# Reshaping a minibinder for a Methylobacterium nucleotidyl transferase domain

The target is a polymerase nucleotidyl transferase domain-containing protein from Methylobacterium, possibly just one domain of it.

Target sequence: MTKPASVAELVPATGEYPALKTLLKRIEAVYAPEDVLLFGSRAKGTAGPDSDWDLLVVLPDDADERLLDPLLGYETQRGSGIYADVLCSFKSEFLADLGVANSRTRDIAGHAVRVFSR

Starting 66-residue minibinder: MEEEELAELREYVEARGIDPRASLGYYILRNFEEAKFYTSERRRARAVRFLQRLVPIYEEEEAAAQ

The two are predicted to dock like this:
């Protein structure tokens, strides 16, 4: 299998979730991402009312590595009106794991929804 | 070396009973679990360096709240 050139090629589904509006504005301002993916129970449609929101922020590979710090994700989501897991990856590192059986990248690609793209 | 450090960090965080729902502890545990899926040693080592810095910050915050 050839590696996709872009996240949009790997994850063609898009969606809008009103509950994410505030958090996505913060993510755009803080991270300047190429894409933001929703995955997990909210993307699969199996979530209960108290389920967390699982987000992956995909950065251009030339972004500042300090953006990968989990503390930044925590600070970005606190006070946004929801409980969200804001994960962050460089694009090339995320896509590189697509070739690995049972990788998180394959799992995410199988159900994720793009909620922001440049 | 990074794999051994990641396993030690996981044991440490789990032994402390860090509450993941509402705290920095949740991000520590979540990022620790996600790092297990990285296939690149460089990527895992970078994640470990971030996490090692966060655990003492979380512990100091918990101690101050006692």
């Amino acid at each position: 299998m050839t590696k996709p050139a872009s996240v949009a090629e790997l994850v063609p589904a898009t969606g809008e979730y009103p509950a994410l509006k505030t958090l996505l504005k913060r993510i755009e301002a803080v991270y300047a991402p190429e894409d933001v993916l929703l995955f997990g129970s909210r993307a699969k449609g199996t979530a209960g009312p108290d389920s967390d929101w699982d987000l992956l922020v995909v950065l251009p590979d030339d972004a500042d590595e300090r953006l990968l710090d989990p503390l930044l994700g925590y600070e970005t989501q606190r006070g946004s009106g929801i409980y969200a897991d804001v994960l962050c990856s460089f694009k090339s590192e995320f896509l590189a794991d697509l070739g690995v059986a049972n990788s998180r990248t394959r799992d995410i690609a199988g159900h994720a929804v793009r909620v922001f793209s440049r | 070396m990074e794999e051994e450090e990641l396993a030690e960090l996981r044991e440490y965080v789990e032994a402390r009973g860090i509450d993941p729902r509402a705290s920095l502890g949740y991000y520590i545990l979540r990022n620790f679990e996600e790092a297990k899926f990285y296939t690149s040693e460089r990527r895992r080592a970078r994640a470990v360096r971030f996490l090692q810095r966060l655990v003492p910050i979380y512990e100091e915050e918990e101690a101050a709240a006692q």

The target's site spans a helical stretch from Glu65 to Gln77, a strand from Tyr83 to Leu87, and neighbors including Asp52, Asp54, Glu93, Asp97 and Arg104. All structures and outcomes here are computed, and none has been tested experimentally. In each round, a script changes residues in the running best, which begins as the starting design.

## What do methionine in place of Arg30 and tryptophan in place of Phe37 do?

The design is neither a better nor a poorer predicted binder, so the start remains the running best. Both positions lie in the binder's second helix. Met30 gives up salt bridges to the target's Asp54 and Asp85 but rests against Asp85 and Leu87. Trp37 leaves the target's Arg104, where the binder's Glu34 adds packing, perhaps compensating.

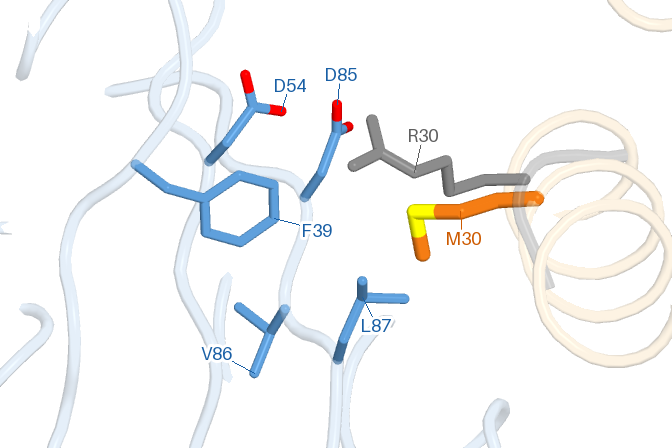
Methionine in place of Arg30 near the target's Asp54, Asp85 and Leu87, with the old side chain gray, the new orange and the target blue. Each close-up shows one of several predicted models, with close polar atoms joined by dashes; only those that persist from model to model count as bonds in the text.

## How do leucine in place of Ser23 and lysine in place of Tyr26 fare?

They give a better predicted binder, and both carry forward. In the second helix, serine only grazes the target's Tyr74, whereas greasy leucine nestles against Tyr74 and Tyr83. Lysine trades a hydrogen bond to the target's Asp85 for salt bridges with Asp52 and Asp85. Either change could account for the gain.

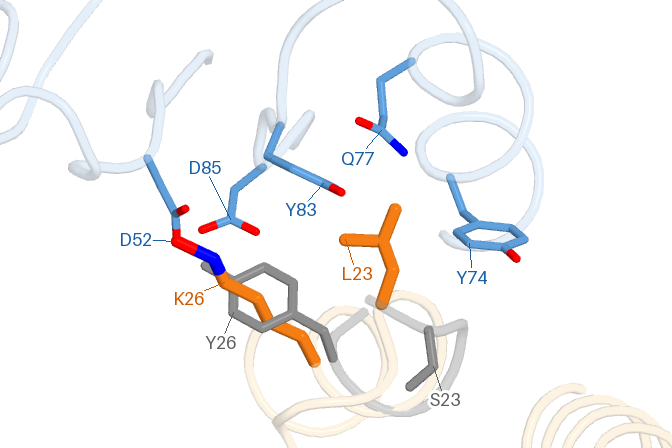
Leucine at 23 and lysine at 26 beside the target's Asp52, Tyr74, Tyr83 and Asp85.

## What about threonine in place of Asn31 and aspartate in place of Glu59?

The result is a poorer predicted binder. Thr31 loosens the second helix's contact with the target's Pro70, and the binder's nearby Arg30 loses its bridge to the target's Asp54. Position 59 makes no lasting contact either way, so threonine is the likelier cause.

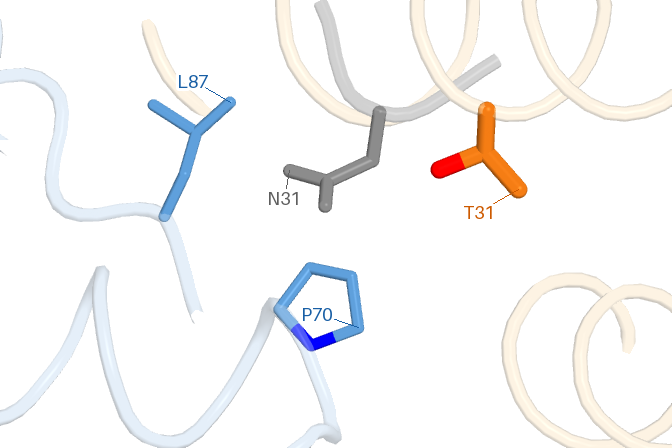
Threonine in place of Asn31 near the target's Pro70 and Leu87.

## What follows from tyrosine in place of Phe50 and phenylalanine in place of Leu54?

This pair makes a poorer predicted binder. Both third-helix positions keep their contacts along the target's Leu68 to Leu71, and Tyr50 adds a hydrogen bond to Glu65's backbone. However, the binder's Leu23 and Glu61 lose the target's Tyr74, suggesting that the added bulk shifts the fit.

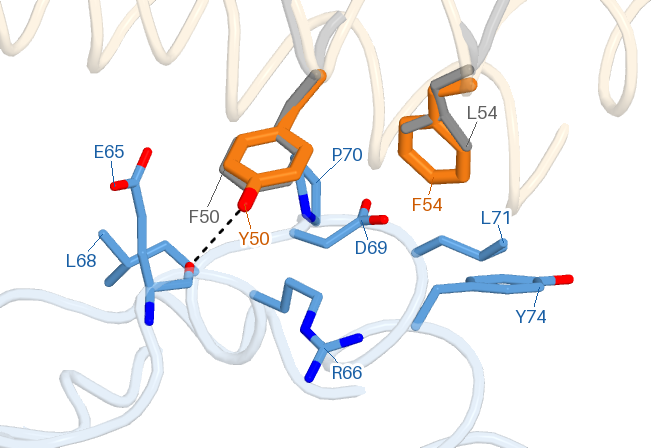
Tyrosine at 50 and phenylalanine at 54 by the target's Glu65, Pro70 and Leu71.

## What happens with arginine in place of Leu23, lysine in place of Tyr27, serine in place of Arg43 and proline in place of Arg46?

The design becomes a far poorer predicted binder, with no reliable placement on the target. Charges replace two residues that lie against the target's Tyr74, and both arginines that paired with its Glu93 disappear. Proline may also disrupt the binder's third helix.

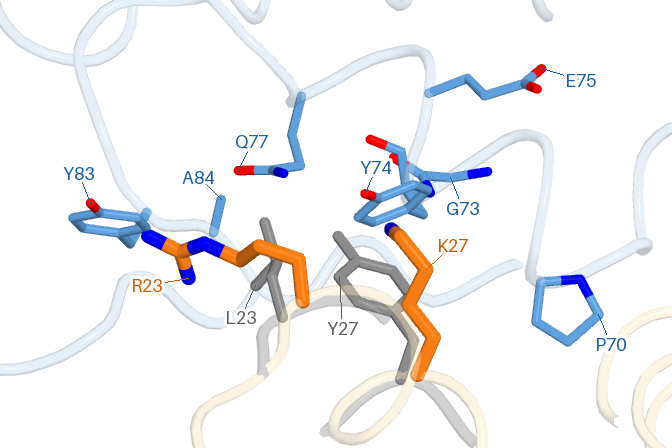
Arginine at 23 and lysine at 27, overlaid on the earlier pose near the target's Tyr74 and Tyr83.

## How about serine in place of Asn31, histidine in place of Glu34, methionine in place of Phe50 and isoleucine in place of Leu54?

Together they yield a poorer predicted binder. Positions 31, 50 and 54 keep their partners around the target's Pro70. His34, though, lacks glutamate's bridge to the target's Arg104, and the binder's Glu61 loses its hydrogen bond to Tyr74. No single cause stands out.

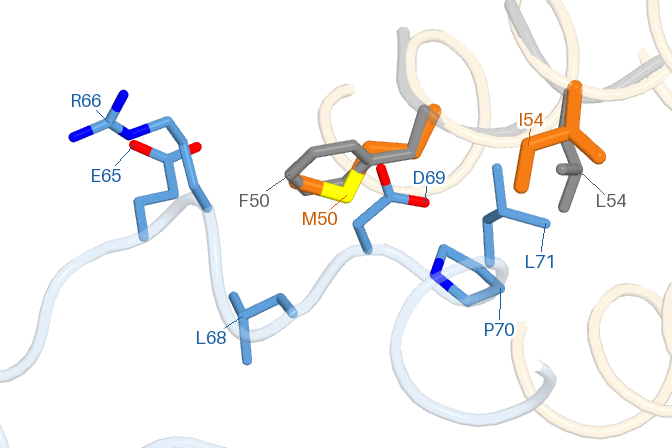
Methionine at 50 and isoleucine at 54 along the target's Leu68 to Leu71.

## What do histidine in place of Arg43 and tyrosine in place of Arg53 bring?

A far poorer predicted binder emerges, and its position is uncertain. In the running best, Arg43 reaches from the third helix to the target's Ser89 and Glu93, while Arg53 has no stable partner. Histidine is shorter and mostly neutral, so losing Arg43's reach and charge is a plausible cause.

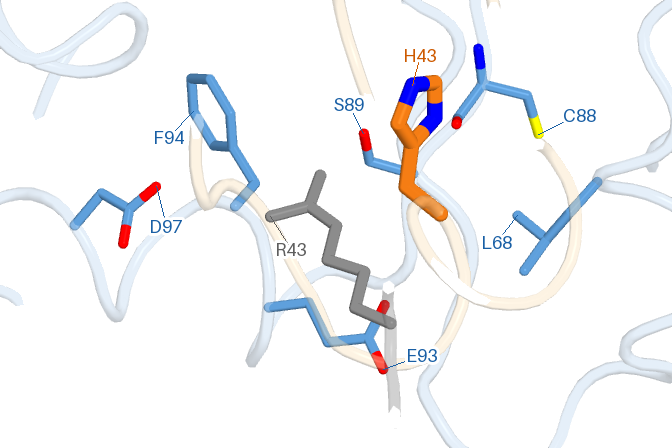
Histidine in place of Arg43, overlaid on the earlier pose near the target's Ser89, Glu93 and Asp97.

## What comes of alanine in place of Tyr27, histidine in place of Phe50 and alanine in place of Ile57?

This is a far better predicted binder and the new running best. Alanine surrenders Tyr27's broad contact with the target, including backbone hydrogen bonds to Ala84 and Val86. The binder's Leu23 now extends its packing to Gln77, Ala84 and Asp85. His50 keeps phenylalanine's partners, and Ala57 settles against the target's Leu71. Smaller side chains may let the helices sit closer, though no change is tested alone.

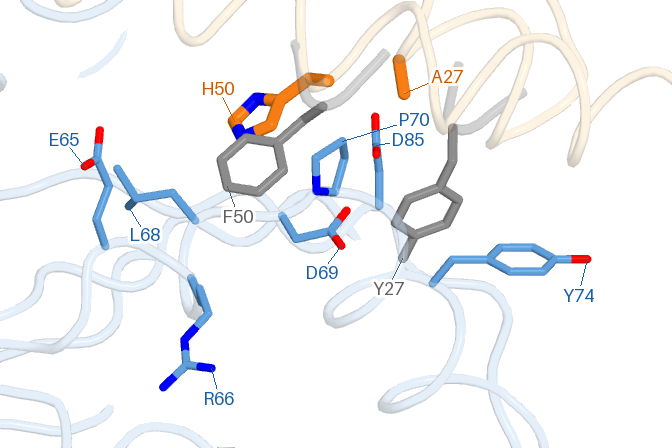
Alanine at 27 and histidine at 50 near the target's Leu68, Pro70, Tyr74 and Asp85.

## What about phenylalanine in place of Leu24, glutamate in place of Arg30, serine in place of Arg53 and histidine in place of Glu61?

The outcome is a far poorer predicted binder that cannot be placed confidently. The arginines had paired with the target's Asp85 and Asp69, and glutamate would probably repel Asp85. The other changes alter residues resting on the target's Tyr74.

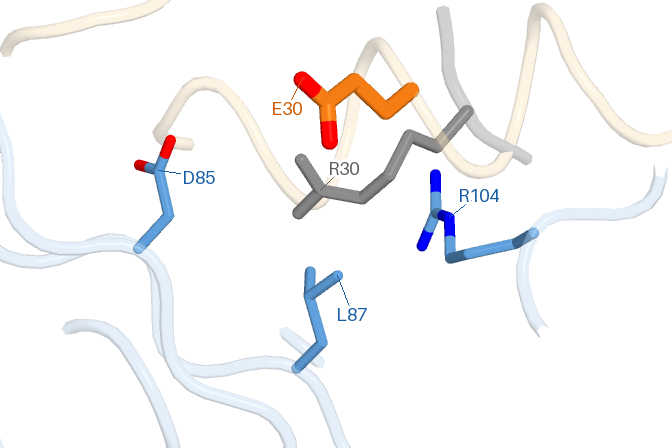
Glutamate in place of Arg30 near the target's Asp85, Leu87 and Arg104.

## How do isoleucine in place of Leu23, arginine in place of His50 and methionine in place of Arg53 fare?

They produce a far poorer predicted binder. Isoleucine, branched nearer the backbone, keeps the target's Tyr74 and Tyr83 but misses Gln77, Ala84 and Asp85. Arg50 retains only Pro70, and uncharged Met53 cannot form the bridge to Asp69. The binder's Arg43 also loses the target's Glu93.

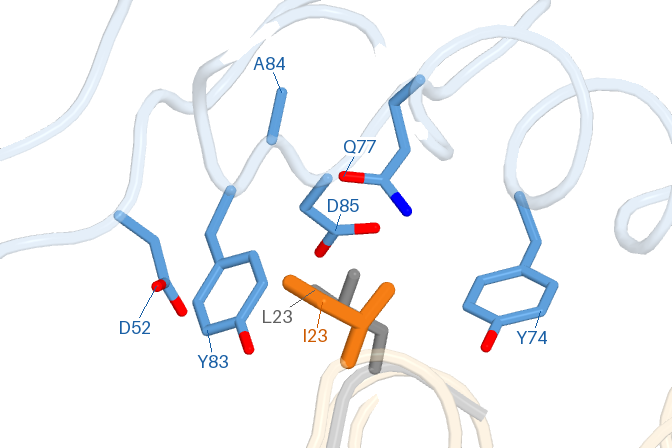
Isoleucine in place of Leu23 among the target's Tyr74, Gln77, Tyr83 and Asp85.

## What happens with arginine in place of Ala27, glutamine in place of Arg53 and tyrosine in place of Leu54?

The variant is a far poorer predicted binder, lacking a trustworthy pose. Larger side chains at 27 and 54 may crowd the target's Pro70 and Leu71, while glutamine removes the charge that paired with its Asp69.

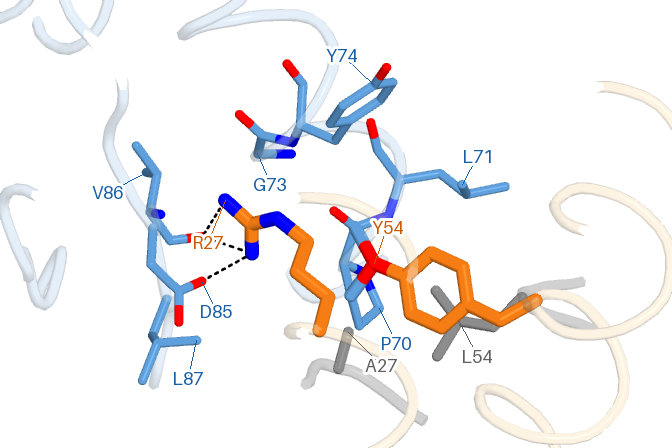
Arginine at 27 and tyrosine at 54 near the target's Pro70, Leu71 and Tyr74.

## What follows from tryptophan in place of Arg42, tyrosine in place of Leu54 and leucine in place of Ala57?

These make a far poorer predicted binder, with no dependable docking position. Tryptophan cannot replace Arg42's salt bridge to the target's Glu65. Positions 54 and 57 both touch the target's Leu71, and enlarging them together may push the third helix away.

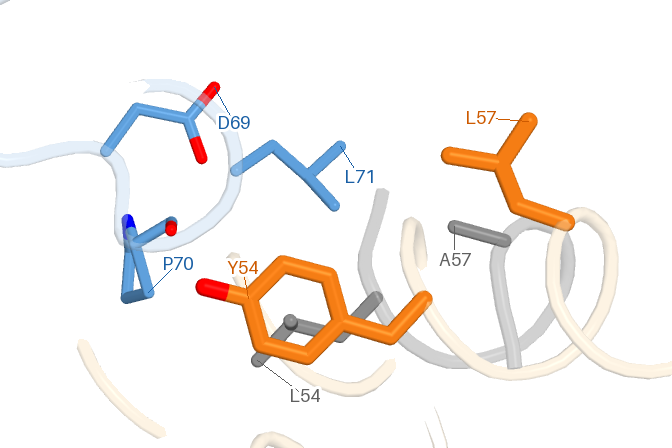
Tyrosine at 54 and leucine at 57 by the target's Asp69, Pro70 and Leu71.

## What do tyrosine in place of Leu9, isoleucine in place of Val13, glutamate in place of Ala15 and histidine in place of Phe32 do?

The design is a better predicted binder, and all four carry forward. These first- and second-helix positions make no persistent target contact before or after, so contacts do not explain the gain. An effect on the binder's own fold is possible.

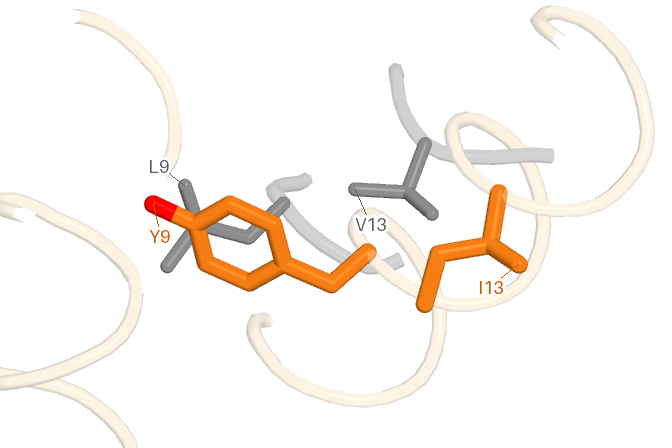
Tyrosine at 9 and isoleucine at 13, with no target residue close enough to draw.

## How about serine in place of Leu23, tyrosine in place of His50 and arginine in place of Glu62?

The result is a far poorer predicted binder. Small, polar serine keeps only the target's Tyr74 from leucine's broad patch. Tyr50 still lies along Leu68 to Pro70, but the binder's neighboring Arg49 and Arg53 lose contacts with the target's Glu65 and Asp69. Position 62 stays clear of the target.

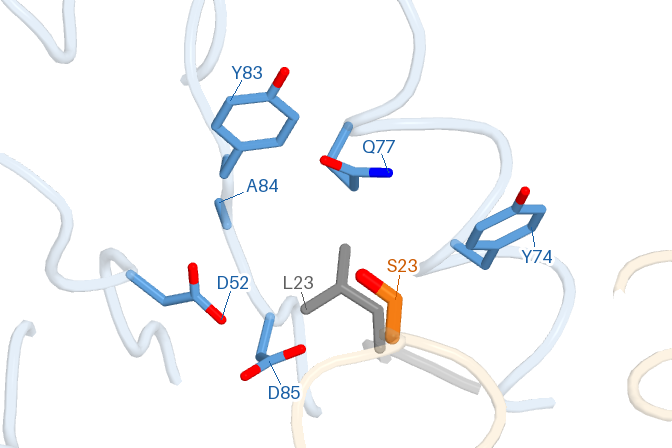
Serine in place of Leu23 near the target's Tyr74, Gln77, Tyr83 and Asp85.

## What comes of tyrosine in place of Phe37, asparagine in place of Arg53 and phenylalanine in place of Leu54?

A far poorer predicted binder results, without a convincing pose. Phe37 only skims the target, so suspicion falls on the third helix. Asparagine drops the charge facing the target's Asp69, and phenylalanine puts a rigid ring where leucine met Pro70 and Leu71.

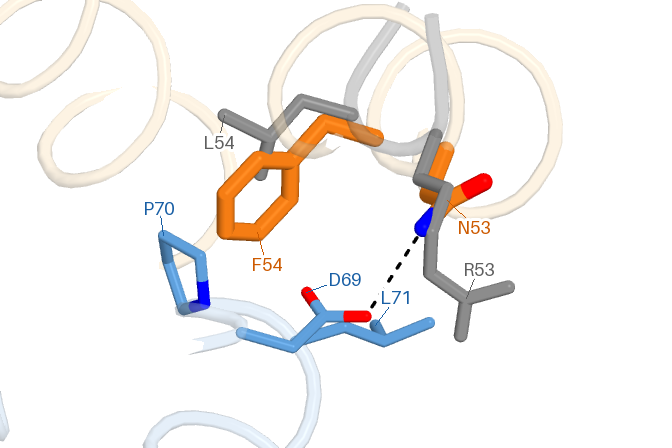
Asparagine at 53 and phenylalanine at 54 beside the target's Asp69, Pro70 and Leu71.

## What do valine in place of Leu6, asparagine in place of Glu34 and leucine in place of Val48 bring?

They give a better predicted binder, which becomes the running best. Asn34 merely brushes the target's Arg104, with which glutamate formed a salt bridge, and positions 6 and 48 have no steady target partners. That bridge appears dispensable, but the contacts leave the gain unexplained.

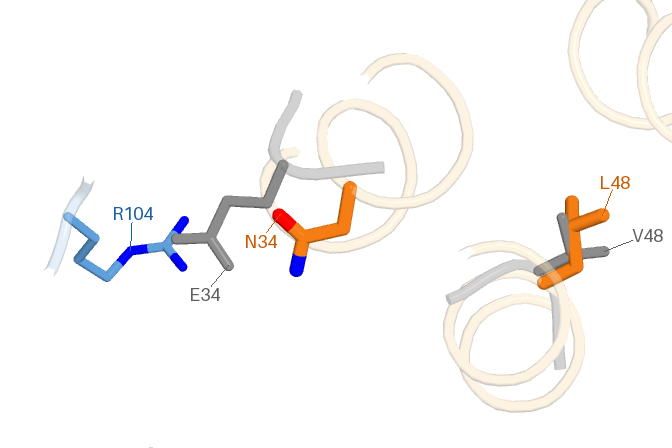
Asparagine at 34 and leucine at 48, with the target's Arg104.

## What about leucine in place of Arg21, glycine in place of Ala22 and tyrosine in place of His50?

This is a poorer predicted binder. The loop positions 21 and 22 hardly meet the target in either form. Tyr50 keeps histidine's partners, but again the binder's Arg49 loses its bridge to the target's Glu65, and Arg53 its packing on Asp69. The repetition suggests that tyrosine disturbs its neighbors.

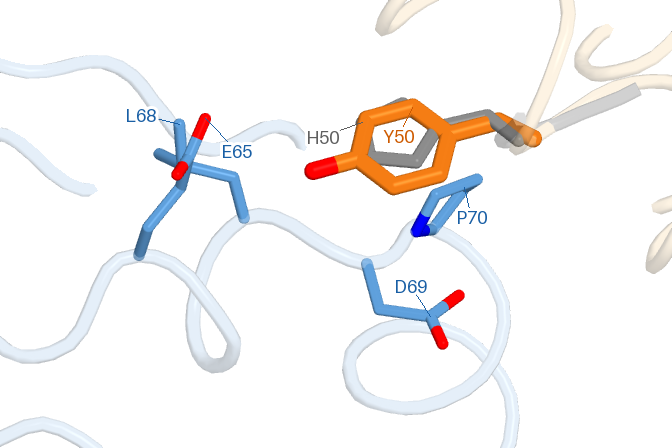
Tyrosine in place of His50 near the target's Glu65, Leu68, Asp69 and Pro70.

## How do methionine in place of Leu54 and aspartate in place of Glu61 fare?

The pair yields a far poorer predicted binder. Methionine keeps the target's Pro70 but loses Leu71. The shorter aspartate still hydrogen-bonds to the target's Tyr74 but no longer lies against it, and the binder's Lys26 loses its bridge to Asp85. Both changes seem to loosen the third helix's fit.

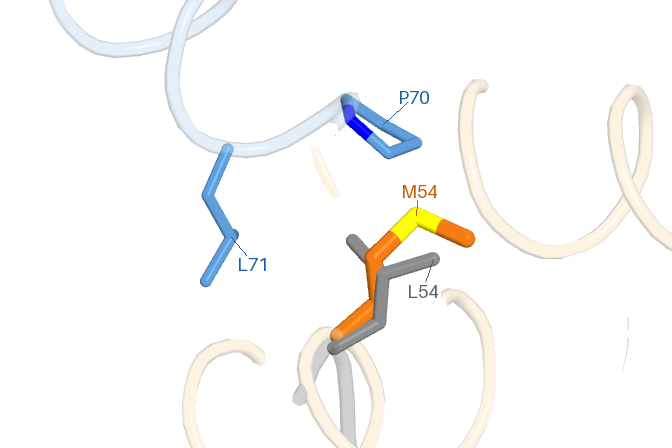
Methionine in place of Leu54 beside the target's Pro70 and Leu71.

## What happens with methionine in place of Leu23 and glycine in place of Leu54?

The design is a far poorer predicted binder, and its placement is unresolved. Glycine removes the side chain covering the target's Pro70 and Leu71 and may weaken the helix. Flexible methionine may not match leucine's fit between the target's Tyr74 and Tyr83.

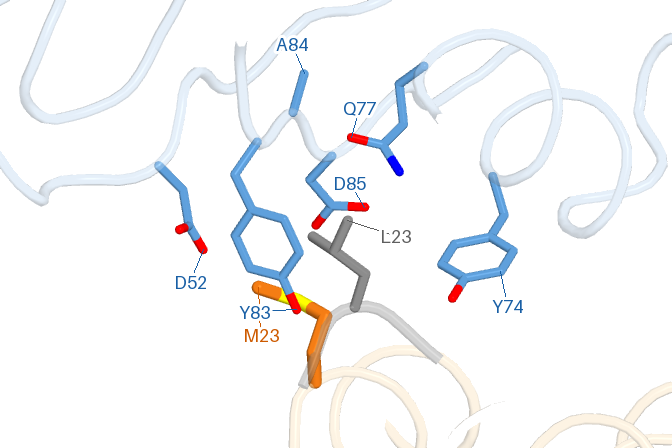
Methionine in place of Leu23, overlaid on the earlier pose near the target's Tyr74 and Tyr83.

## What this target wants from a binder

The overall best comes from the round introducing Val6, Asn34 and Leu48. It also carries Tyr9, Ile13, Glu15, Leu23, Lys26, Ala27, His32, His50 and Ala57. It is a far better predicted binder than the start, with a confidently modelled interface.

Final sequence: MEEEEVAEYREYIEERGIDPRALLGKAILRNHENAKFYTSERRRARALRHLQRLVPAYEEEEAAAQ

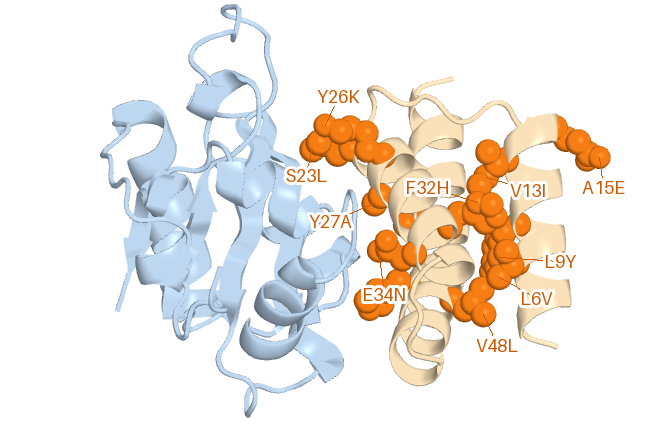
The final complex, with the target pale blue, the binder pale orange and side chains that differ from the start as orange spheres.

The predictions favor two leucine anchors: the binder's Leu23 between the target's Tyr74 and Tyr83, and Leu54 on its Pro70 and Leu71. The binder's His50 covers the target's Leu68 to Pro70, while Leu24 and Glu61 meet Tyr74. Small side chains at 27 and 57 appear to help this fit.

Around these anchors, the predictions favor positive charge facing the target's acids. The binder's Lys26 and Arg30 pair with Asp85, and Arg53 with Asp69. Its Arg42, Arg43, Arg46 and Arg49 share the target's Glu65, Glu93 and Asp97.

Since changes always come in groups, the cautions are inferences. The predictions argue against replacing either anchor, even with a similar greasy residue, putting tyrosine at 50, enlarging 27 or 57, or removing the positive charges at 43 and 53.